# Editing a minibinder against a Streptomyces maturation protease

The target was the nickel-type superoxide dismutase maturation protease from Streptomyces, and the starting design was a 67-residue minibinder.

Target sequence: MTDQGREPKVPLGIAEVTGTSMVPTLLHGDQLLVHYGTELRAGDVAVLRHPLQQDLLIVKRLIELREGGWWVLGDNPDDEVVDSRAFGTVPCELVLGRVRGRYRPLTRGRQRSLGVLLSWVVSAVRPVFADRSVSRRLRAR

Starting binder: MSESMISKTYPVEAEKIENGYTFRYQGVYLVVEYENGKPVLKSAKVSKKEKKGIKLMLKSFILNFLN

Here is the predicted structure of the unmutated complex.
Amino acid sequence: MTDQGREPKVPLGIAEVTGTSMVPTLLHGDQLLVHYGTELRAGDVAVLRHPLQQDLLIVKRLIELREGGWWVLGDNPDDEVVDSRAFGTVPCELVLGRVRGRYRPLTRGRQRSLGVLLSWVVSAVRPVFADRSVSRRLRAR
Amino acid sequence: MSESMISKTYPVEAEKIENGYTFRYQGVYLVVEYENGKPVLKSAKVSKKEKKGIKLMLKSFILNFLN
Repeated sequence: MTDQGREPKVPLGIAEVTGTSMVPTLLHGDQLLVHYGTELRAGDVAVLRHPLQQDLLIVKRLIELREGGWWVLGDNPDDEVVDSRAFGTVPCELVLGRVRGRYRPLTRGRQRSLGVLLSWVVSAVRPVFADRSVSRRLRAR
Repeated sequence: MSESMISKTYPVEAEKIENGYTFRYQGVYLVVEYENGKPVLKSAKVSKKEKKGIKLMLKSFILNFLN
């Protein structure tokens, strides 16, 4: 069934990451391909509005859908708590889009040998995969 | 400073066409069409030569996204 009267557009964007709560999955300075308005599943990495400061956009991993919304966690094993452990569930309407990939620019100041450039080309763009591990392995520490 | 925030977002203008998609981002224009069920880059244009790095990034993102 086609949607009559609607011109299809694919709601995509590029977003820049700051901060460390998704290390090692995402690093400060990564640029993300974000697919807005798509179906979201447990394990996805998503861009969402912070439920207590809704003008702030953050990126977290969707862990499970609960009554009231998504339980989300950062991937970083650091004990700094900046996710649902601090602010609770995120209503589904605040989860804006799925992160499909990341681009990692070459670090300034690195020696520009052929080996460094080849390594960068291989790793600069990566898909971002769902991860349904029961808990972040890093919380088991 | 909050951890893992999004500092800026930029739209990628993506439109479905009869047998594929077009994408526009910061002076880069891509046309992708399907051949035998696989996405194939049919055109890749840049408005200025200094945007070749953005072209490479967008090509990789889009082909991975559509695959």

The site lay mostly on target strands, including L12–V17, Q31–H35 and R100–Y103, and on neighboring loops. The binder met it with an N-terminal loop, two strands and a helix.

None of these binders was made or tested; all structures and binding effects were computed. Each variant was built on the baseline, the best design up to that point, and compared with it. Edits always refer to binder residues.

## Variant 1: P11L and F61W

P11L with F61W versus the baseline, in predicted binding: a large advantage to the baseline. On the binder's helix, F61 had lain against target I14, L32, L33, G101–Y103 and V125. Tryptophan kept only L33, G101 and V125, suggesting that its larger ring fitted poorly. Loop position 11 only grazed the target with either residue.

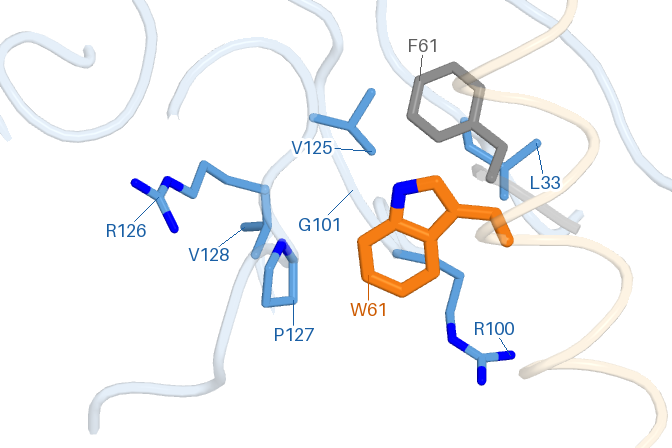
F61W near target L33, G101 and V125, with the old side chain in gray, the new one in orange and target residues in blue. These views use one predicted model apiece and draw its polar contacts as dashes; the description keeps to bonds found in a majority of the models.

## Variant 2: V12E

The prediction for V12E was a severe setback. Binder V12 had hydrogen-bonded through its backbone to target L12 while its side chain nestled against L12, G13 and I14. The variant could not be placed reliably on the target, plausibly because a carboxylate is costly to bury on such a nonpolar surface.

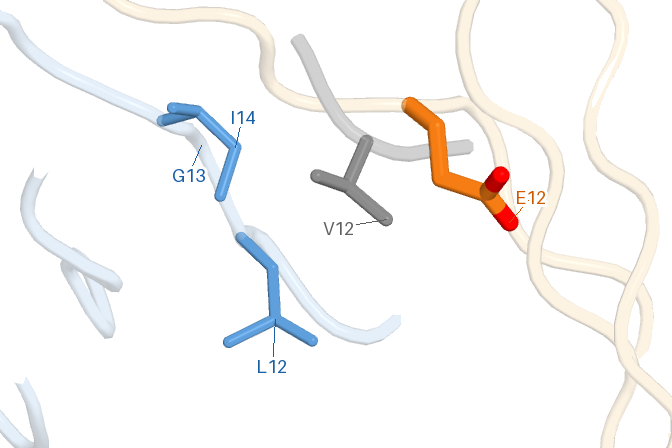
V12E beside target L12, G13 and I14, with the variant laid onto the earlier design's pose.

## Variant 3: F61W

As far as binding the target went, F61W alone was predicted to be detrimental. The ring again lost target I14, L32, R102 and Y103, and binder S60 lost target V125, although binder Y10 gained target I14. The penalty was smaller than in variant 1, implying that P11L had added a cost, perhaps by removing proline's restraint on the loop.

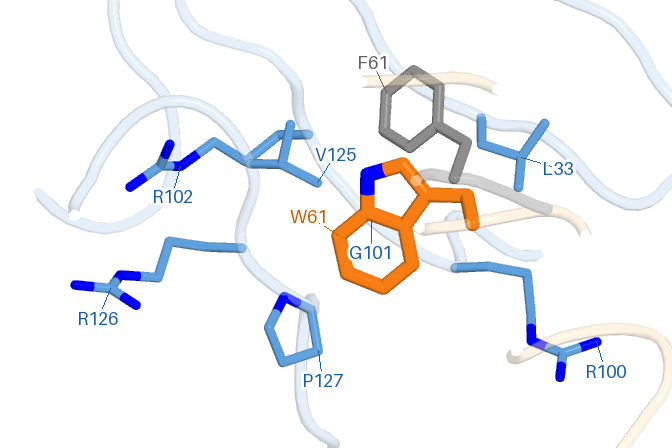
F61W with target L33, R100–R102 and V125–P127.

## Variant 4: Y10F and M57V

Predicted affinity following Y10F and M57V fell sharply from the baseline. Loop position 10 kept its backbone hydrogen bond to target I14, and helix position 57 still touched target Y103. These contacts did not explain the loss, and neither edit could be singled out.

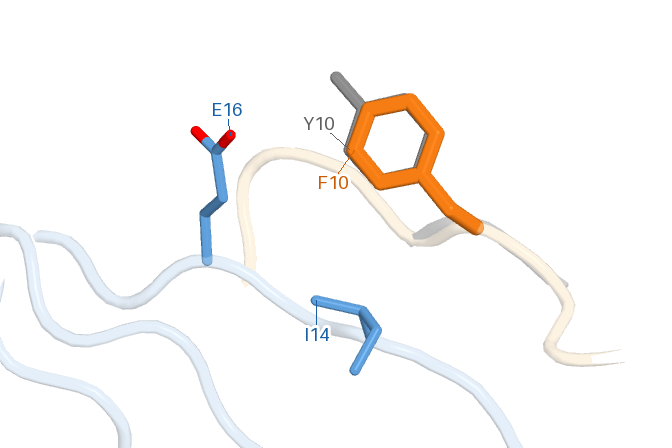
Y10F near target I14 and E16.

## Variant 5: E3H and V12M

In the E3H and V12M variant, modelled recognition of the target was much poorer than in the baseline. Histidine at loop position 3 retained the contact with target V82. Methionine kept the backbone bond at position 12 but lost target G13. Elsewhere, binder Y21, S60 and F61 lost contacts while Y10 and L56 gained some. The longer side chain at 12 may have shifted the fit, though E3H could also have contributed.

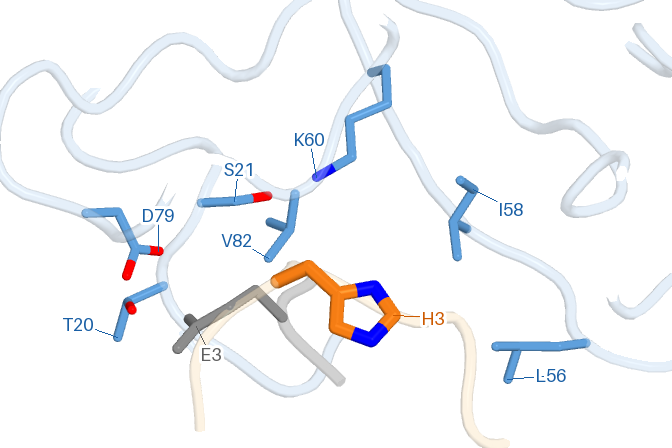
E3H near target T20, S21, K60 and V82.

## Variant 6: M5E and N64M

Set against the baseline, M5E with N64M had the advantage in predicted binding. Binder M5 had leaned on target L56 and made a backbone bond to T18. Glutamate kept that bond and added a salt bridge to target K60, hydrogen bonds to S21 and the L57 and V59 backbones, and contact with I58. An acid appeared to suit this polar pocket.

On the helix, N64 had only brushed target V125, whereas methionine rested on P127. Either edit might have supplied the gain, and both were carried forward.

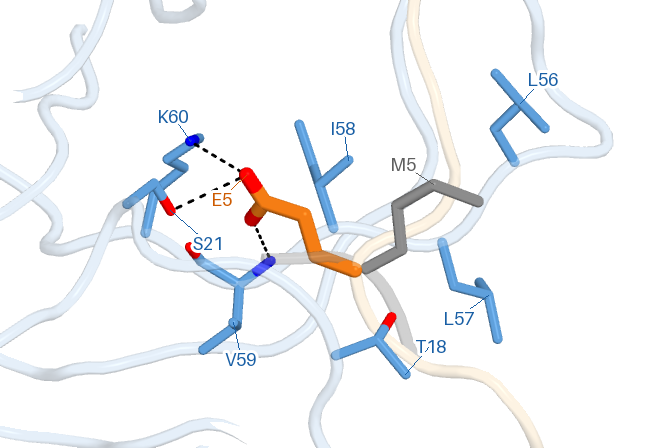
M5E among target T18, S21 and L56–K60.

## Variant 7: V12F

V12F amounted to a major predicted setback. Phenylalanine preserved valine's contacts and also reached target L33, but binder G53 lost a hydrogen bond to target Y103 and binder F65 lost target R100. The bulky ring may have nudged the helix out of place.

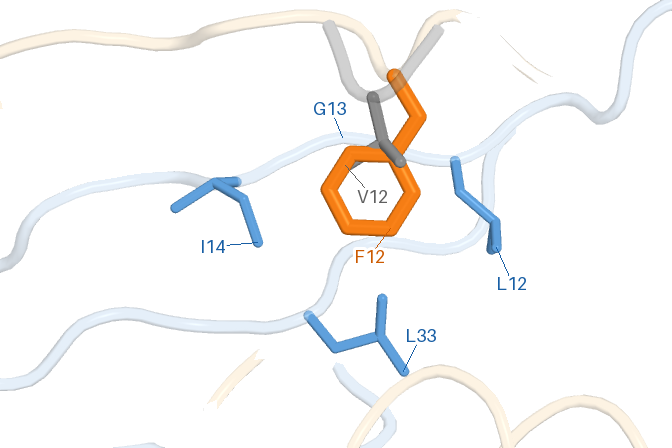
V12F against target L12, G13, I14 and L33.

## Variant 8: Y25F and F61L

For binding the target, Y25F with F61L was computed to be beneficial. Strand position 25 stayed against target I14 without its hydroxyl. Leucine at 61 held target L33 and G101–Y103 while giving up I14, L32 and V125, and binder F65 gained target L33. The smaller residue may have let the helix settle, although this pair alone could not assign the credit. Both edits joined the baseline.

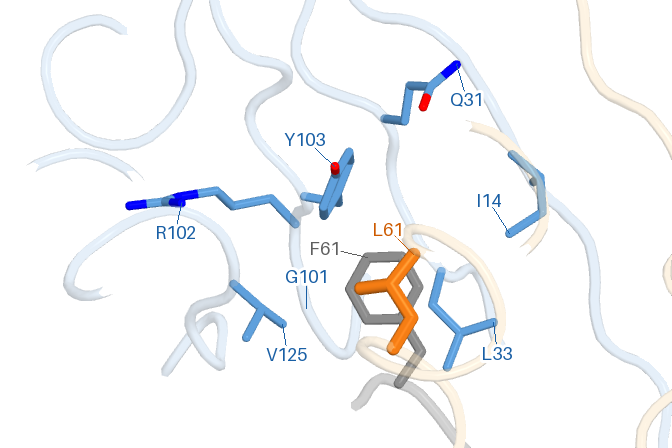
F61L with target I14, L33, G101–Y103 and V125.

## Variant 9: E5I and F25Y

With E5I and F25Y, expected affinity decreased relative to the baseline. Isoleucine at 5 forfeited the salt bridge to target K60 and the hydrogen bonds to S21, L57 and V59, leaving the T18 backbone bond and a contact with L56. Tyrosine at 25 touched target I14 just as phenylalanine had. The lost polar network was the likelier cause.

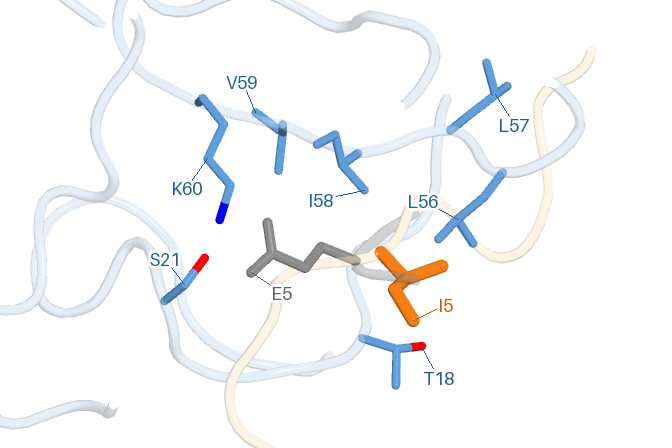
E5I near target T18, S21, L56 and K60.

## Variant 10: V12I and S60K

The V12I and S60K variant was predicted to recognize the target about as well as the baseline. Isoleucine reproduced valine's contacts with target L12, G13 and I14, and lysine on the helix still met target V125. Unlike the earlier replacements at 12, isoleucine shares valine's nonpolar, β-branched shape, which probably suited this strand-like pairing. Neither edit was kept.

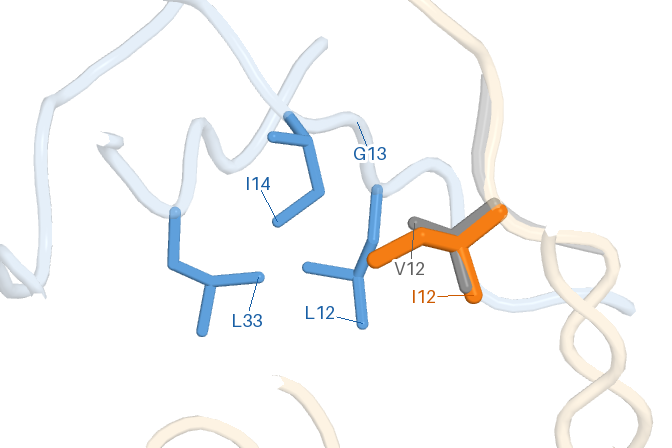
V12I beside target L12, G13, I14 and L33.

## Variant 11: E3R and E5D

E3R with E5D versus the baseline, in computed binding: roughly a tie. Binder E3 had only skimmed the target, whereas arginine formed a salt bridge with target E80. Aspartate at 5 maintained the K60 salt bridge and the surrounding hydrogen bonds, so the shorter acid seemed able to do the same job. The added charge pair brought no net benefit, and the baseline stood.

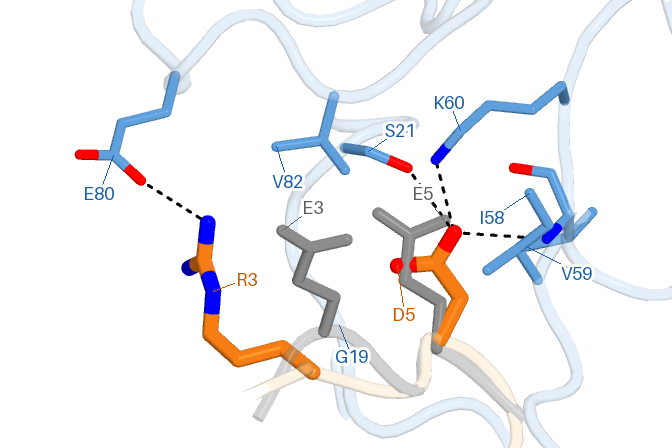
E5D and E3R near target S21, V59, K60 and E80.

## Variant 12: E5M

On its own, E5M was a predicted setback. Like isoleucine, methionine lay against target L56 and lost the links to K60, S21, L57 and V59. New backbone bonds from binder S2 to target T20 and S21 did not compensate. This reversal showed that the glutamate had contributed in its own right, probably through its carboxylate.

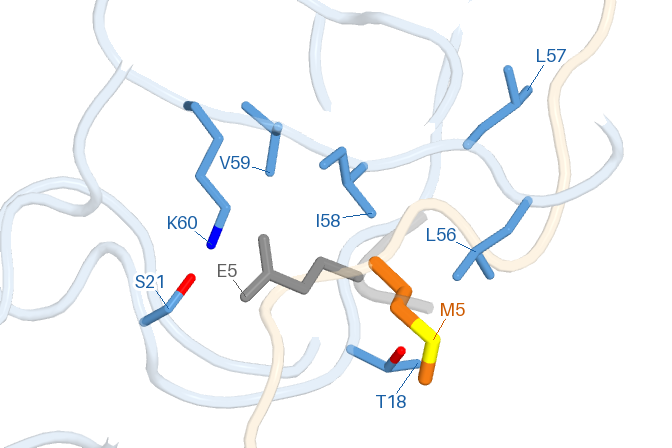
E5M with target T18, S21 and L56–K60.

## Variant 13: T9V

Where predicted binding was concerned, T9V was beneficial. In the binder's loop, threonine had made only glancing contact near target I14, A15, Y36 and L57. Valine, similar in shape but with a methyl replacing the hydroxyl, tucked against target G13, V34 and Y36. This nonpolar fit apparently outweighed the loss of backbone bonds from binder S7 and K8 to target E16. T9V was carried forward.

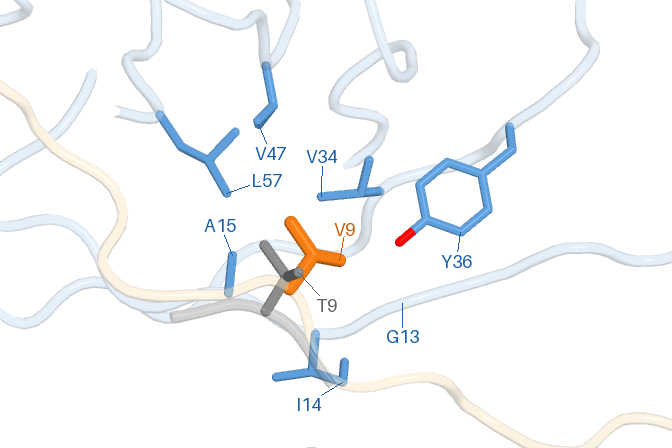
T9V near target G13, V34 and Y36.

## Variant 14: F65W

Modelled affinity dropped steeply from the baseline following F65W. Near the end of the helix, both rings touched target L12, L33, H35 and R100. The contacts therefore gave no explanation, though the larger indole may have been harder to accommodate.

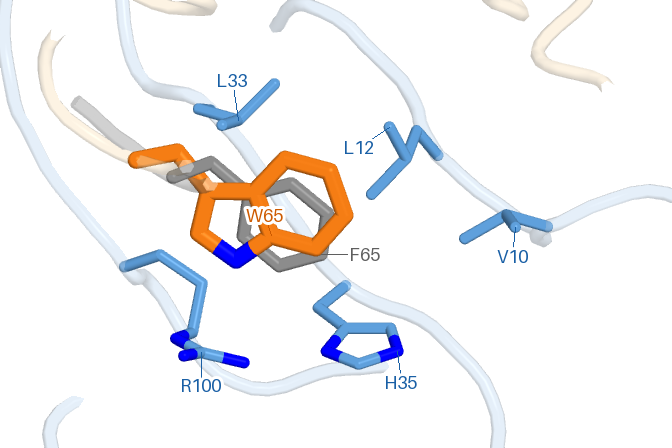
F65W among target V10, L12, L33, H35 and R100.

## Variant 15: Y21E and S60V

With Y21E and S60V, predicted recognition was far poorer than in the baseline. Binder Y21, on a strand, had covered target V10, and binder S60 had touched target V125. The variant yielded no dependable bound structure. Putting a charge in place of an aromatic ring beside a valine was a plausible cause, but the two edits were not separated.

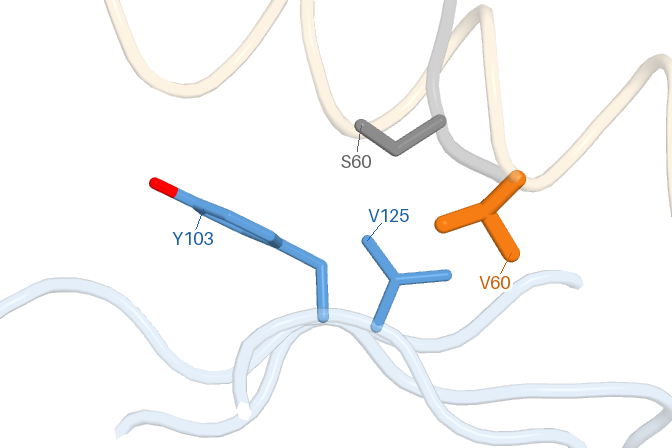
S60V near target Y103 and V125.

## Variant 16: L61F

L61F against the baseline gave the baseline a wide lead in predicted binding. In this baseline, leucine reached target L33, G101–Y103 and V125; phenylalanine retained only V125. Binder V9 also lost target V34. Together with the tryptophan results, this suggested that the patch preferred a smaller aliphatic side chain to a rigid ring, and it supported a role for F61L in variant 8.

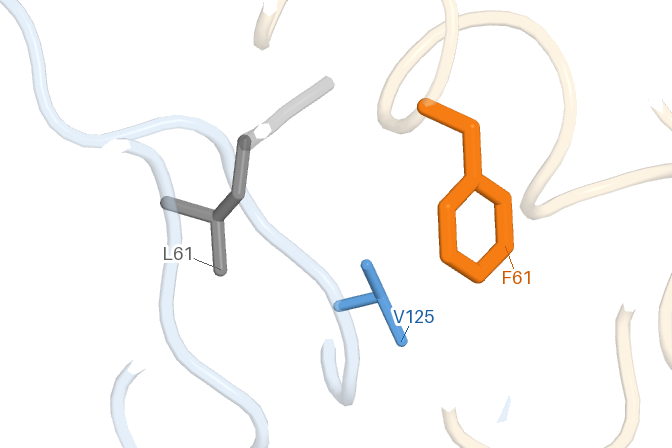
L61F beside target V125, with the old binder laid onto the new pose.

## Variant 17: L58F

L58F came out as a neutral change in the predictions. Both side chains at this helix position made only marginal contact with target I14, which probably explained the tolerance. Binder V9 lost target Y36 without an evident penalty. The edit was not retained.

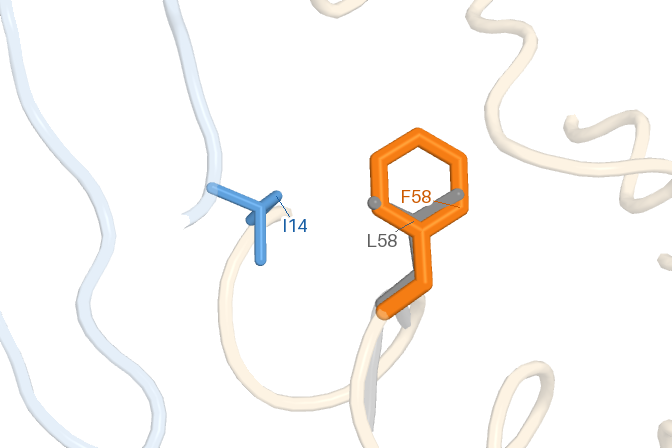
L58F near target I14.

## Variant 18: E3K and M57I

For binding, E3K with M57I was predicted to be strongly detrimental. Binder E3 had touched target V82, while lysine found no stable partner. Binder M57 had spanned target I14, Q31 and Y103, but isoleucine reached only Y103, and binder V9 lost target V34 and Y36. As in variant 4, a β-branched residue at 57 accompanied a large loss, perhaps through shorter reach or a poorer fit to the helix. Neither variant isolated that effect.

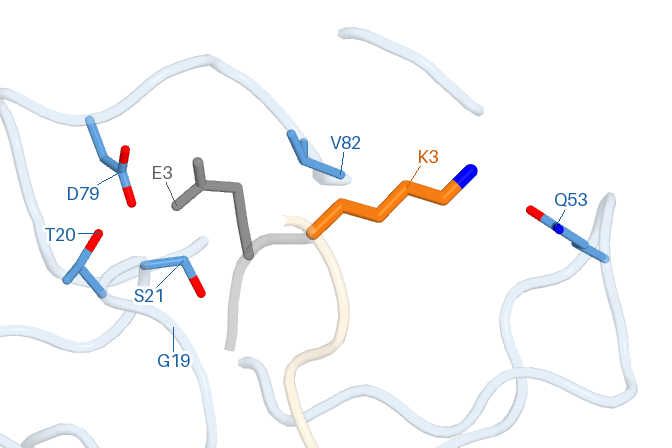
E3K near target S21, D79 and V82.

## Variant 19: M64Q

Expected affinity after M64Q decreased relative to the baseline. Methionine had lain across target G101, V125 and P127, whereas glutamine only grazed R100 and P127. Like the original asparagine, the polar amide engaged this surface weakly, suggesting a preference for a nonpolar side chain.

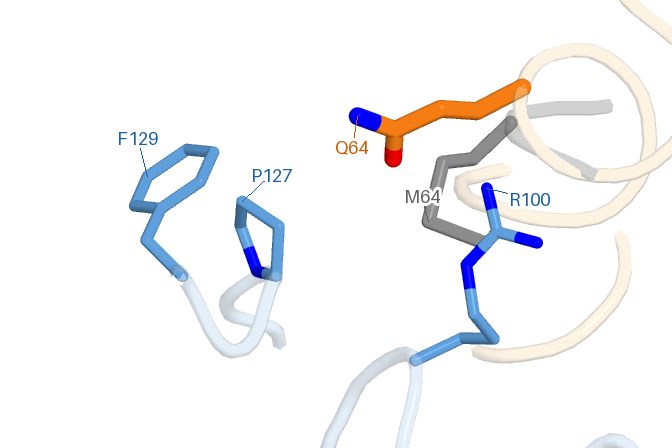
M64Q near target R100, P127 and F129, with the old binder laid onto the new pose.

## The final design

The best design was variant 13, carrying M5E, T9V, Y25F, F61L and N64M. It was predicted to bind far better than the start, with a confidently modelled interface.

Final binder: MSESEISKVYPVEAEKIENGYTFRFQGVYLVVEYENGKPVLKSAKVSKKEKKGIKLMLKSLILMFLN

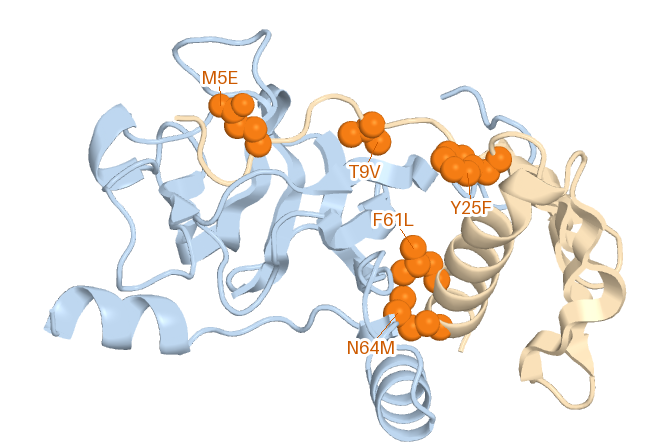
The final complex, with the target in pale blue, the binder in pale orange and side chains that differ from the start as orange spheres.

## What this target wants from a binder

Along the binder's loop, the predictions favored backbone pairing supported by compact nonpolar side chains: valine at 9 against target V34 and Y36, and valine or isoleucine at 12 against target L12–I14. Binder S4, I6, Y21 and F23 also lined the interface, though none was varied alone.

At position 5 they favored an acid, with glutamate preferred to methionine and aspartate apparently tolerated. Its salt bridge to target K60 appeared in earlier models but not the final one, so that explanation remained tentative.

On the helix they favored leucine at 61 against target L33 and G101–Y103, methionine at 64 against V125 and P127, and phenylalanine at 65 against L12, L33, H35 and R100. They argued against charge or extra bulk at 12, aromatic rings at 61, a polar amide at 64 and tryptophan at 65. Paired edits gave weaker grounds for keeping binder P11, Y21 and M57.